# Fitting a minibinder to a Bacillus DinB-like domain

The chemical problem at this site was that greasy and charged surfaces lay side by side. The target, a DinB-like domain-containing protein from Bacillus, presented aromatic and aliphatic side chains among histidines, acids and bases. Covering nonpolar surface is generally favorable, but stripping water from a charge is costly unless a partner takes its place, and a 64-residue minibinder had to deal with both.

Every structure and every change in binding described here was computed, and none was measured.

Target sequence: MRKEDIIEEKSSFINWVNSLAQMDEELWFLPFREGSWGTADVVSHFITWDRFVISRRMPALLSKEEIPSEKIDADAMNMEAGQYARSGISKKMLISEFAEARKELLLLLEKLEPERFQELYPGRDMTIGQYFAGLIEHDHKHKKEIEDHWERYVKQTSRQ

Starting binder sequence: KPLEEMTYEEAAEYFEKDGAELLFHPIYYVIRIPLDDDYAAYLAYDADENPSRLVRVEVRRRAR

At the start, binder residues 23 to 29 ran across the target's aromatic patch, the loop at 46 to 48 reached its histidines and a lysine, and strand residues met its acids. Each new design was made from the working design, meaning the best one so far, and compared with it.

## L23Y/F24I

The first design changed neighbors on the binder's first strand. L23 had rested against target R124, while F24 had nestled among target W49, F52, I72 and A74, its backbone hydrogen bonded to R57.

The pair was predicted to be tolerated, with no real gain, so the starting sequence remained the working design. Y23 still lay against R124, whereas I24 kept only W49 and I72. Binder P26 traded target F52 for G134 and L135, which may have offset the missing ring.

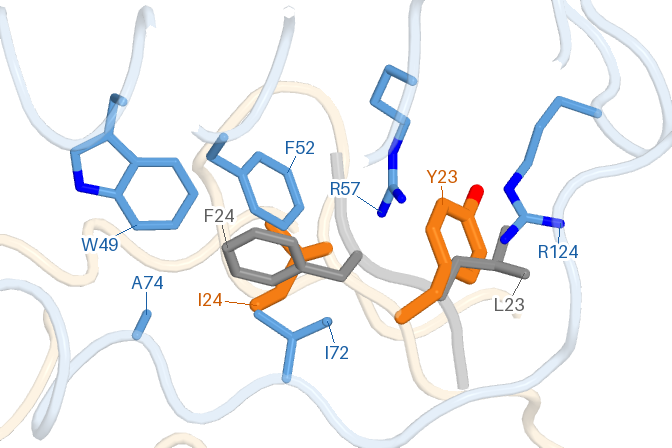
L23Y/F24I beside target W49, F52, I72 and R124, with old side chains gray, new ones orange and target residues blue. In every panel, a dashed line is a polar contact in that particular model; the text follows the consensus of the predictions, so the two can differ.

## F24R/R61Y

Here arginine replaced the binder's F24 in the aromatic patch, and tyrosine replaced R61, which had only grazed target D125 from the fourth strand.

Predicted affinity fell. No reliable pose emerged, so there were no new contacts to read. A charge in nonpolar surroundings was a plausible cause, although the mutations were not separated.

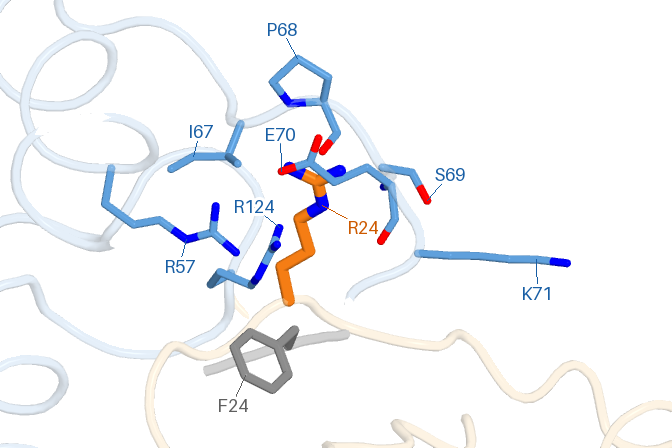
F24R laid onto the earlier design's pose, near target R57, S69, E70 and R124.

## D46Q/R62K

Both mutations fell in binder loops. D46 had formed a salt bridge with target K141, and R62 had brushed target D125.

The result was a predicted loss, with the binder's placement left uncertain. Lysine preserves arginine's charge while glutamine removes aspartate's, so suspicion fell mainly on the salt bridge.

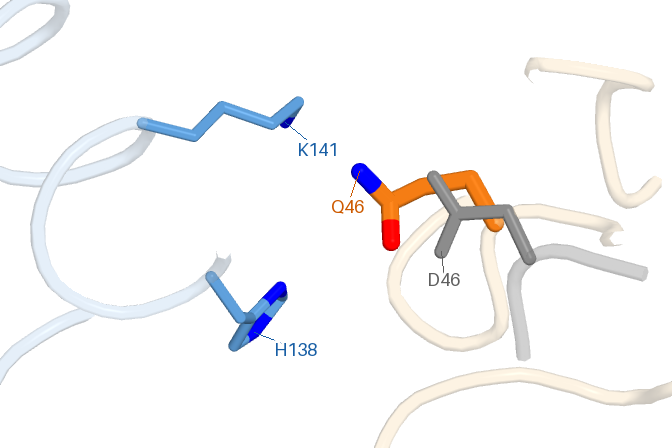
D46Q with target H138 and K141.

## F24Y/A47K

This design added a hydroxyl to the F24 ring beside target W49 and F52. It also put lysine at loop residue A47, whose backbone had hydrogen bonded to target N78.

The combination was predicted to be damaging and gave no trustworthy pose. Either a buried hydroxyl or a long, charged side chain in alanine's small space could have been responsible.

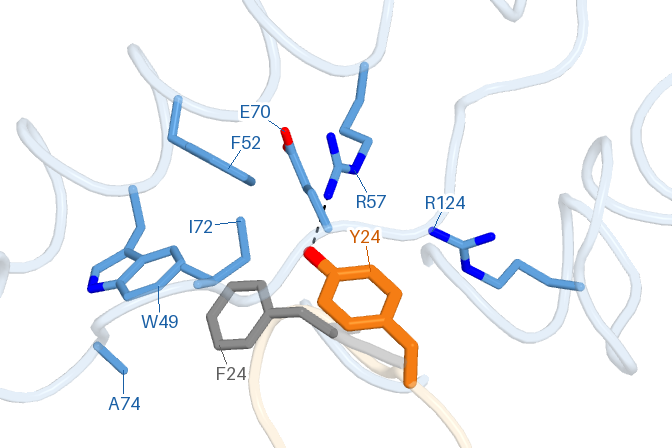
F24Y among target W49, F52, I72 and A74.

## R62E/A63S

Near the binder's C terminus, R62 had made glancing contact with target D125, and the backbone of A63 had hydrogen bonded to the same residue.

Changing them to glutamate and serine was expected to reduce affinity. The complex could not be modelled with confidence, but an acid placed near D125 might have been repelled.

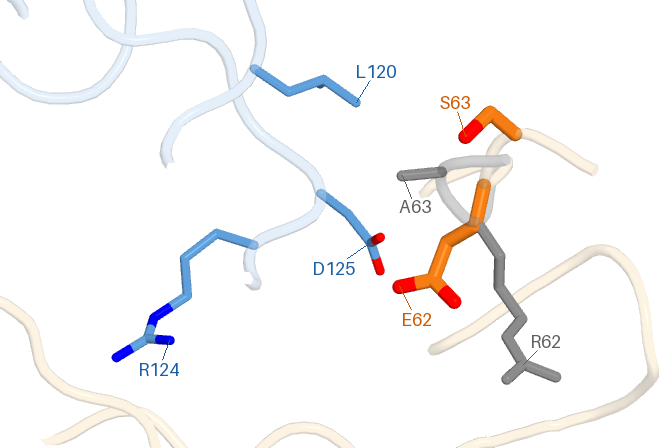
R62E/A63S superimposed on the earlier design's pose, beside target L120, R124 and D125.

## P26L/R56N

Binder P26 had pressed against target W49, F52, V53 and Y131 from the loop after the first strand. R56, on the fourth strand, had paired with target E137.

Predicted affinity dropped, and no dependable arrangement was found. Proline may have held the loop in shape, and the short, neutral asparagine could not have reproduced the salt bridge.

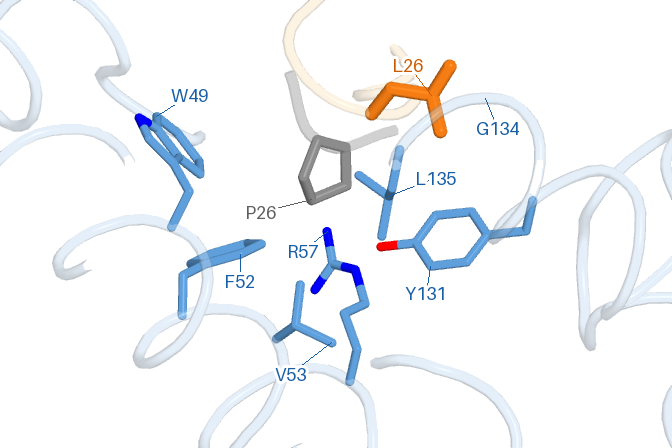
P26L amid target W49, F52, V53 and Y131.

## L23D/H25M

These mutations altered binder residues that both met target R124. L23 had leaned on it, while H25 had hydrogen bonded to it and touched target M126.

Predicted affinity rose sharply, and this became the working design. D23 formed a salt bridge with R124, and M25 settled against target Y121, M126 and Y131. Binder P26 and I27 both gained target L135, while giving up F52 and H45, respectively.

The likely explanation was a better division of labor: a carboxylate answered the arginine's charge, and a flexible nonpolar side chain covered the tyrosines and methionine. Because the mutations arrived together, the credit belonged to the pair.

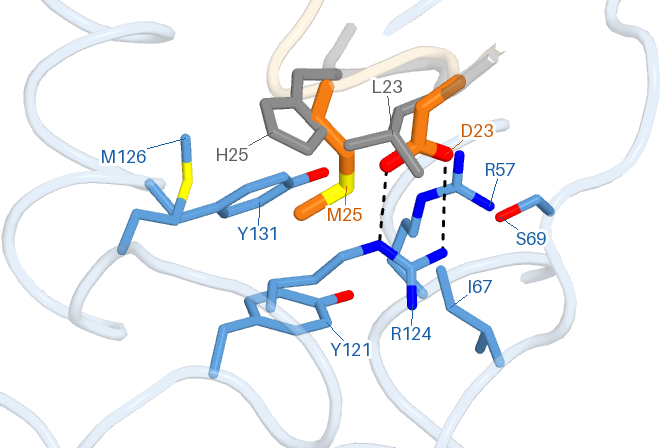
L23D/H25M with target Y121, R124, M126 and Y131.

## F24Y/M25N

Tyrosine again replaced binder F24 in the aromatic patch, this time with asparagine in place of M25, which had covered target Y121, M126 and Y131.

A large predicted loss followed, without a credible pose. Both mutations added polarity where the contacts had been largely nonpolar, probably making that surface harder to bury.

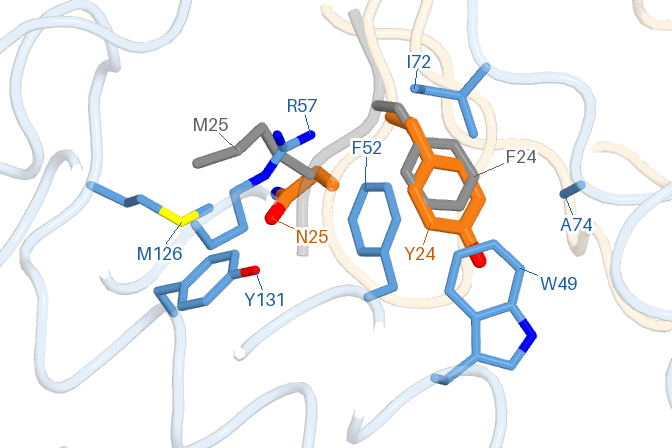
F24Y/M25N near target W49, F52, M126 and Y131.

## I27V/R60Y

Binder loop residue I27 had contacted target W49, L135 and H138. R60, on the fourth strand, had by now only skimmed target D125 and M126.

Predicted affinity was essentially unchanged, and the pair was not carried forward. V27 kept the same partners, suggesting that a slightly smaller branched side chain sufficed. Y60 made only faint contact with target D125 and Q130.

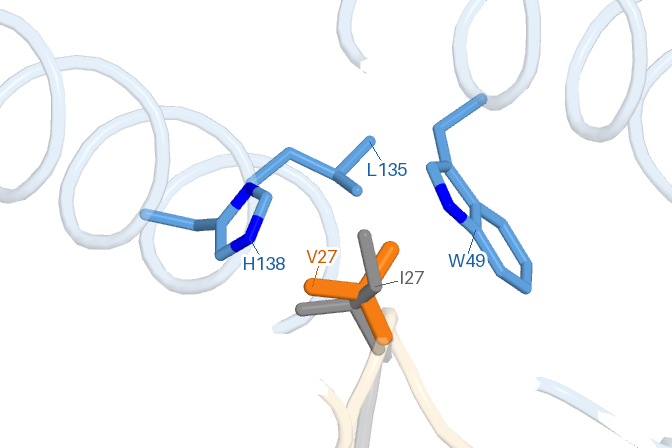
I27V against target W49, L135 and H138.

## I27S/A47K

Serine now took the place of I27 beside target W49, L135 and H138, and lysine replaced A47, the backbone partner of target N78.

This was predicted to be severely damaging, and the binding geometry was unresolved. Serine lacks the nonpolar surface that valine retained, but A47K had also appeared in an earlier predicted loss, so either could have contributed.

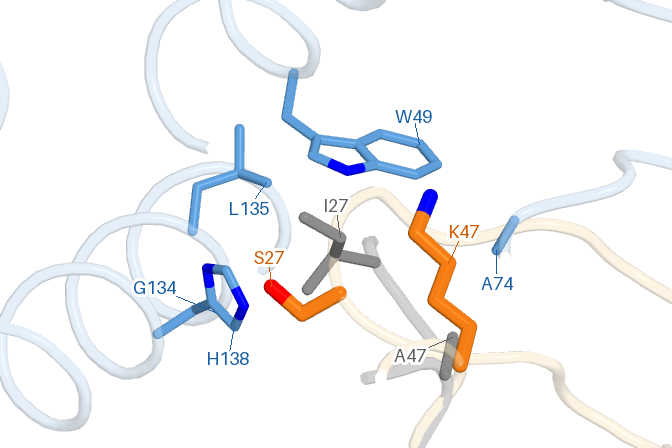
I27S/A47K overlaid on the earlier design's pose, with target W49, A74, L135 and H138.

## D48Y/E49K

Binder D48 had touched target W37, hydrogen bonded to H138 and H142, and formed a salt bridge with K141. Its loop neighbor E49 had scarcely reached target D75.

Predicted affinity fell steeply, leaving no convincing pose. A bulky, neutral tyrosine was probably a poor substitute for a compact carboxylate among these polar groups, though the adjacent charge reversal may also have mattered.

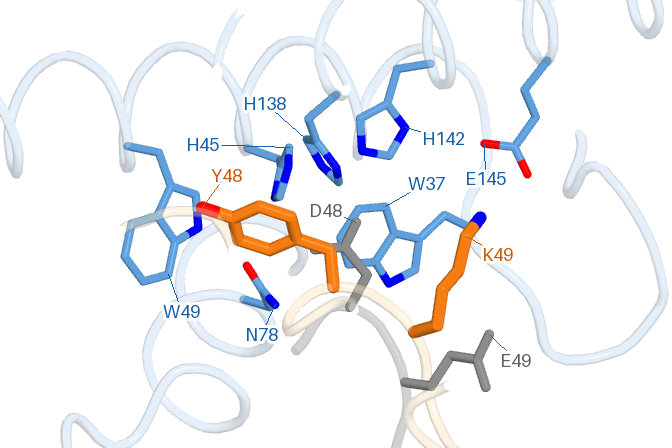
D48Y/E49K near target W37, H45, H138 and H142.

## F24M/N50Y

Methionine replaced the F24 ring that had spanned target W49, F52, I72 and A74. Tyrosine replaced loop residue N50, which had rested on target D75.

The modelled interface deteriorated markedly. M24 kept W49, I72 and the backbone bond to target R57 but lost F52 and A74, while Y50 stayed on D75. Farther away, binder Y28 and R56 lost their bonds to target E137. A flexible chain may have filled the patch less well than a flat ring, although isoleucine had been tolerated in another pairing, so N50Y could not be cleared.

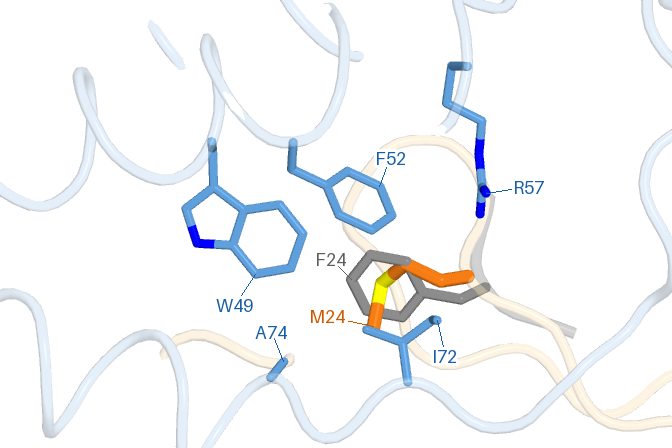
F24M among target W49, F52, R57, I72 and A74.

## D23H/D48G

This design exchanged binder aspartates in separate regions. D23 had paired with target R124, and D48 had engaged target H138, K141 and H142.

The mutations were expected to reduce affinity greatly, and no pose could be trusted. Histidine is mostly neutral and glycine has no side chain, so both salt bridges were presumably forfeited.

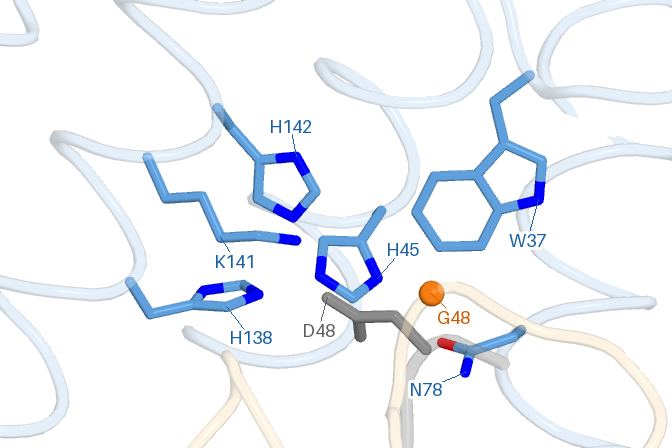
D48G with target W37, H138, K141 and H142.

## A44L/R60Y

A44, on the binder's third strand, had made no lasting contact with the target. R60 had lain just within reach of target D125 and M126.

The pair was predicted to be advantageous and was carried into the working design. Y60 sat against D125 and M126, and binder R64 gained a hydrogen bond to the backbone of target G123. L44 still had no steady partner on the target. Since R60Y had brought no gain alongside I27V, leucine may have helped indirectly, perhaps by adjusting the binder's own packing, but the contacts did not show how.

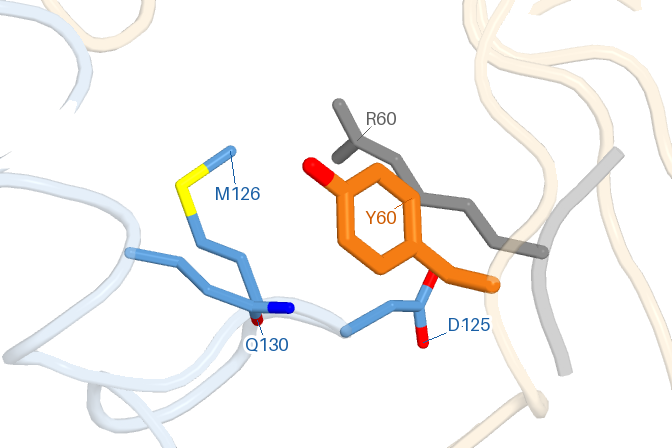
R60Y beside target D125, M126 and Q130.

## Y29W/Y42R

On the binder's second strand, Y29 had touched target A74 and hydrogen bonded to its backbone. On the third, Y42 had lain against target D125 and hydrogen bonded to it.

The predicted loss was large. W29 shifted to target I72 without the hydrogen bond, while R42 formed a salt bridge with D125 and touched target M126. Binder Y60 lost M126, F24 lost target F52, and Y28 lost target E137. The new charge pair apparently could not repay these disturbances.

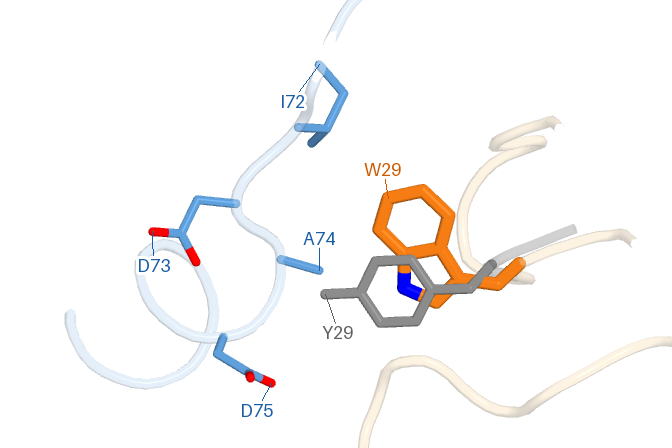
Y29W alongside target I72, D73, A74 and D75.

## I27D/R56G

Aspartate replaced I27 against target W49, L135 and H138, and glycine replaced R56, the salt bridge partner of target E137.

The modelled interface deteriorated substantially. D27 hydrogen bonded to target H45 and H138 but left W49 and L135, and G56 made no stable contact. Binder M25 and P26 also lost target Y121 and Y131, respectively. The new polar bonds seemed insufficient to make up for the lost packing and charge pairing.

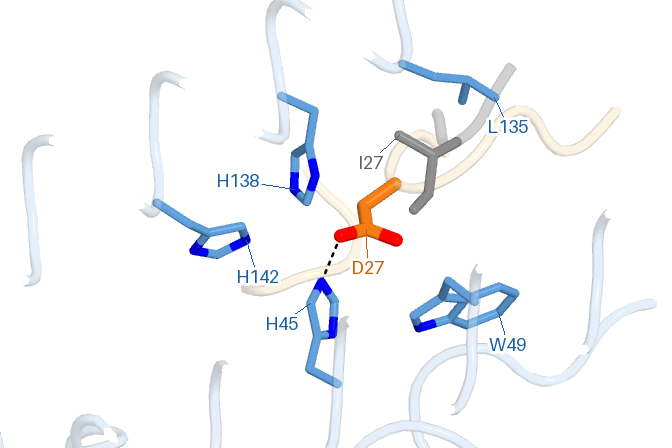
I27D with target H45, W49, L135 and H138.

## D23L/E49R

Binder position 23, which had formed a salt bridge with target R124, returned to its original leucine. E49, only marginally in touch with target D75, became arginine.

Predicted affinity fell a long way. L23 lay against R124 with no charge to offer, R49 came close to the similarly charged target R33, and binder M25 lost target Y121. Lost attraction and added repulsion were both plausible, so this did not isolate the value of D23.

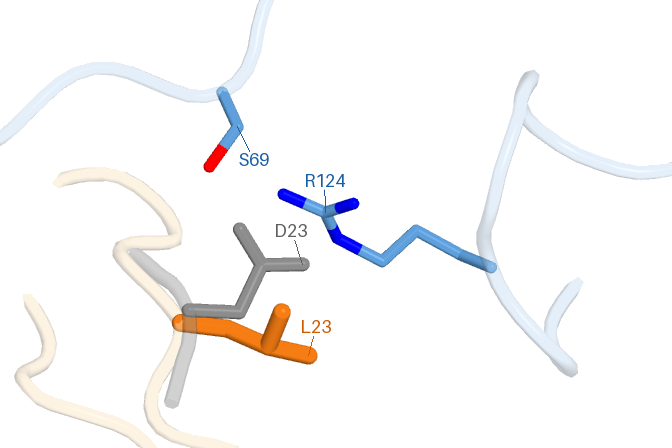
D23L next to target S69 and R124.

## Y29V/R32Q

Both mutations lay on the binder's second strand, where Y29 had bonded to the backbone of target A74 and R32 had paired with target D125.

They were predicted to be highly damaging, and the binder found no well-defined position. Valine lacks tyrosine's reach and hydroxyl, and glutamine lacks arginine's charge, so both attachments probably suffered.

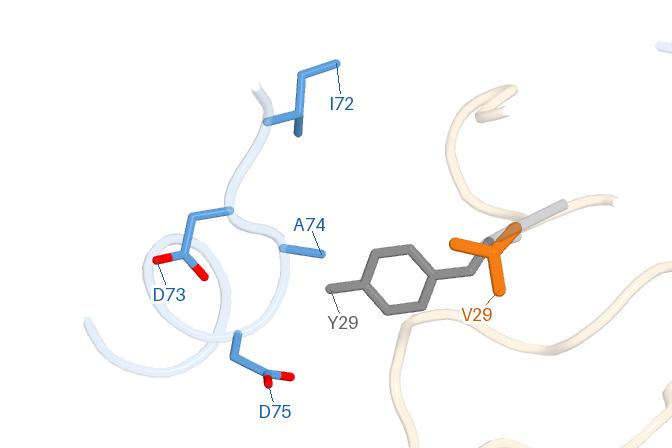
Y29V near target I72, D73, A74 and D75.

## F24N/R56K

Asparagine replaced F24 among target W49, F52, I72 and A74, and lysine replaced R56 opposite target E137.

The outcome was a heavy predicted loss. K56 preserved the salt bridge, although binder Y28 lost its bond to E137. N24 held only I72, touching it and hydrogen bonding to its backbone. Withdrawal from the target's aromatic rings was the likelier cause, though it was not tested alone.

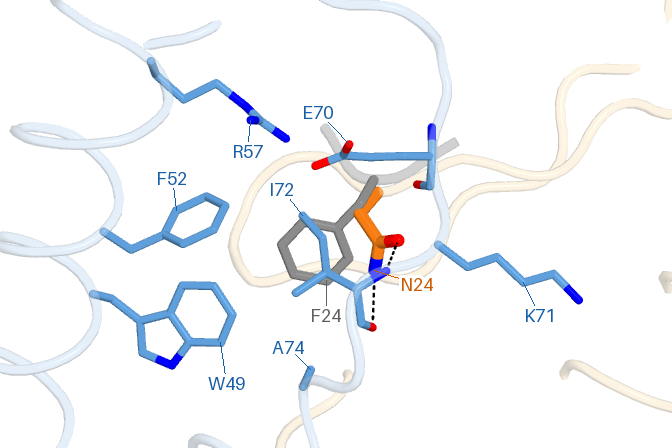
F24N with target W49, F52, I72 and A74.

## The resulting binder and what the predictions favor

The best design overall carried L23D/H25M/A44L/R60Y. Its interface was modelled with confidence, and its predicted affinity was far above that of the start.

Final binder sequence: KPLEEMTYEEAAEYFEKDGAELDFMPIYYVIRIPLDDDYAAYLLYDADENPSRLVRVEVYRRAR

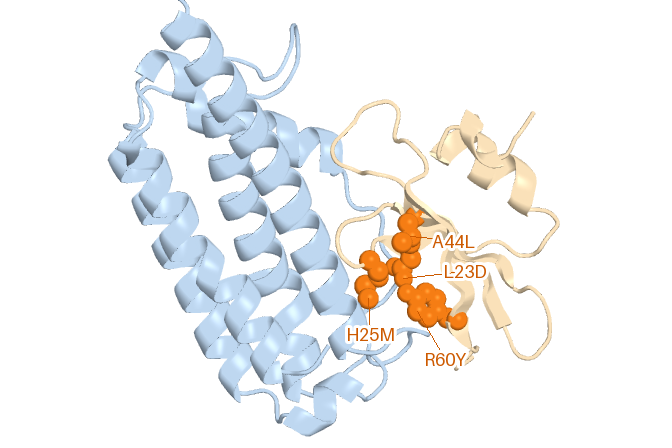
The whole final complex, with the target pale blue, the binder pale orange and side chains that differ from the start as orange spheres.

The predictions favored a nonpolar center at binder positions 24 to 27. That meant phenylalanine at 24 against target W49 and F52, methionine at 25 against Y121, M126 and Y131, proline at 26, and isoleucine or valine at 27 against W49 and L135.

Around that center, they favored matched charges: binder D23 with target R124, D46 and D48 with target K141, R32 with target D125, and R56 with target E137. Binder D48 also engaged the target's histidines, while Y29 and Y42 supplied hydrogen bonds. Tyrosine at 60 brought a predicted gain when accompanied by leucine at 44.

Because mutations came in pairs, the lessons for single positions remained inferences. With that caution, the predictions argued against polar or charged replacements in the nonpolar center, against lysine at 47 or replacing Y29, and against removing the charges that answered the target's own.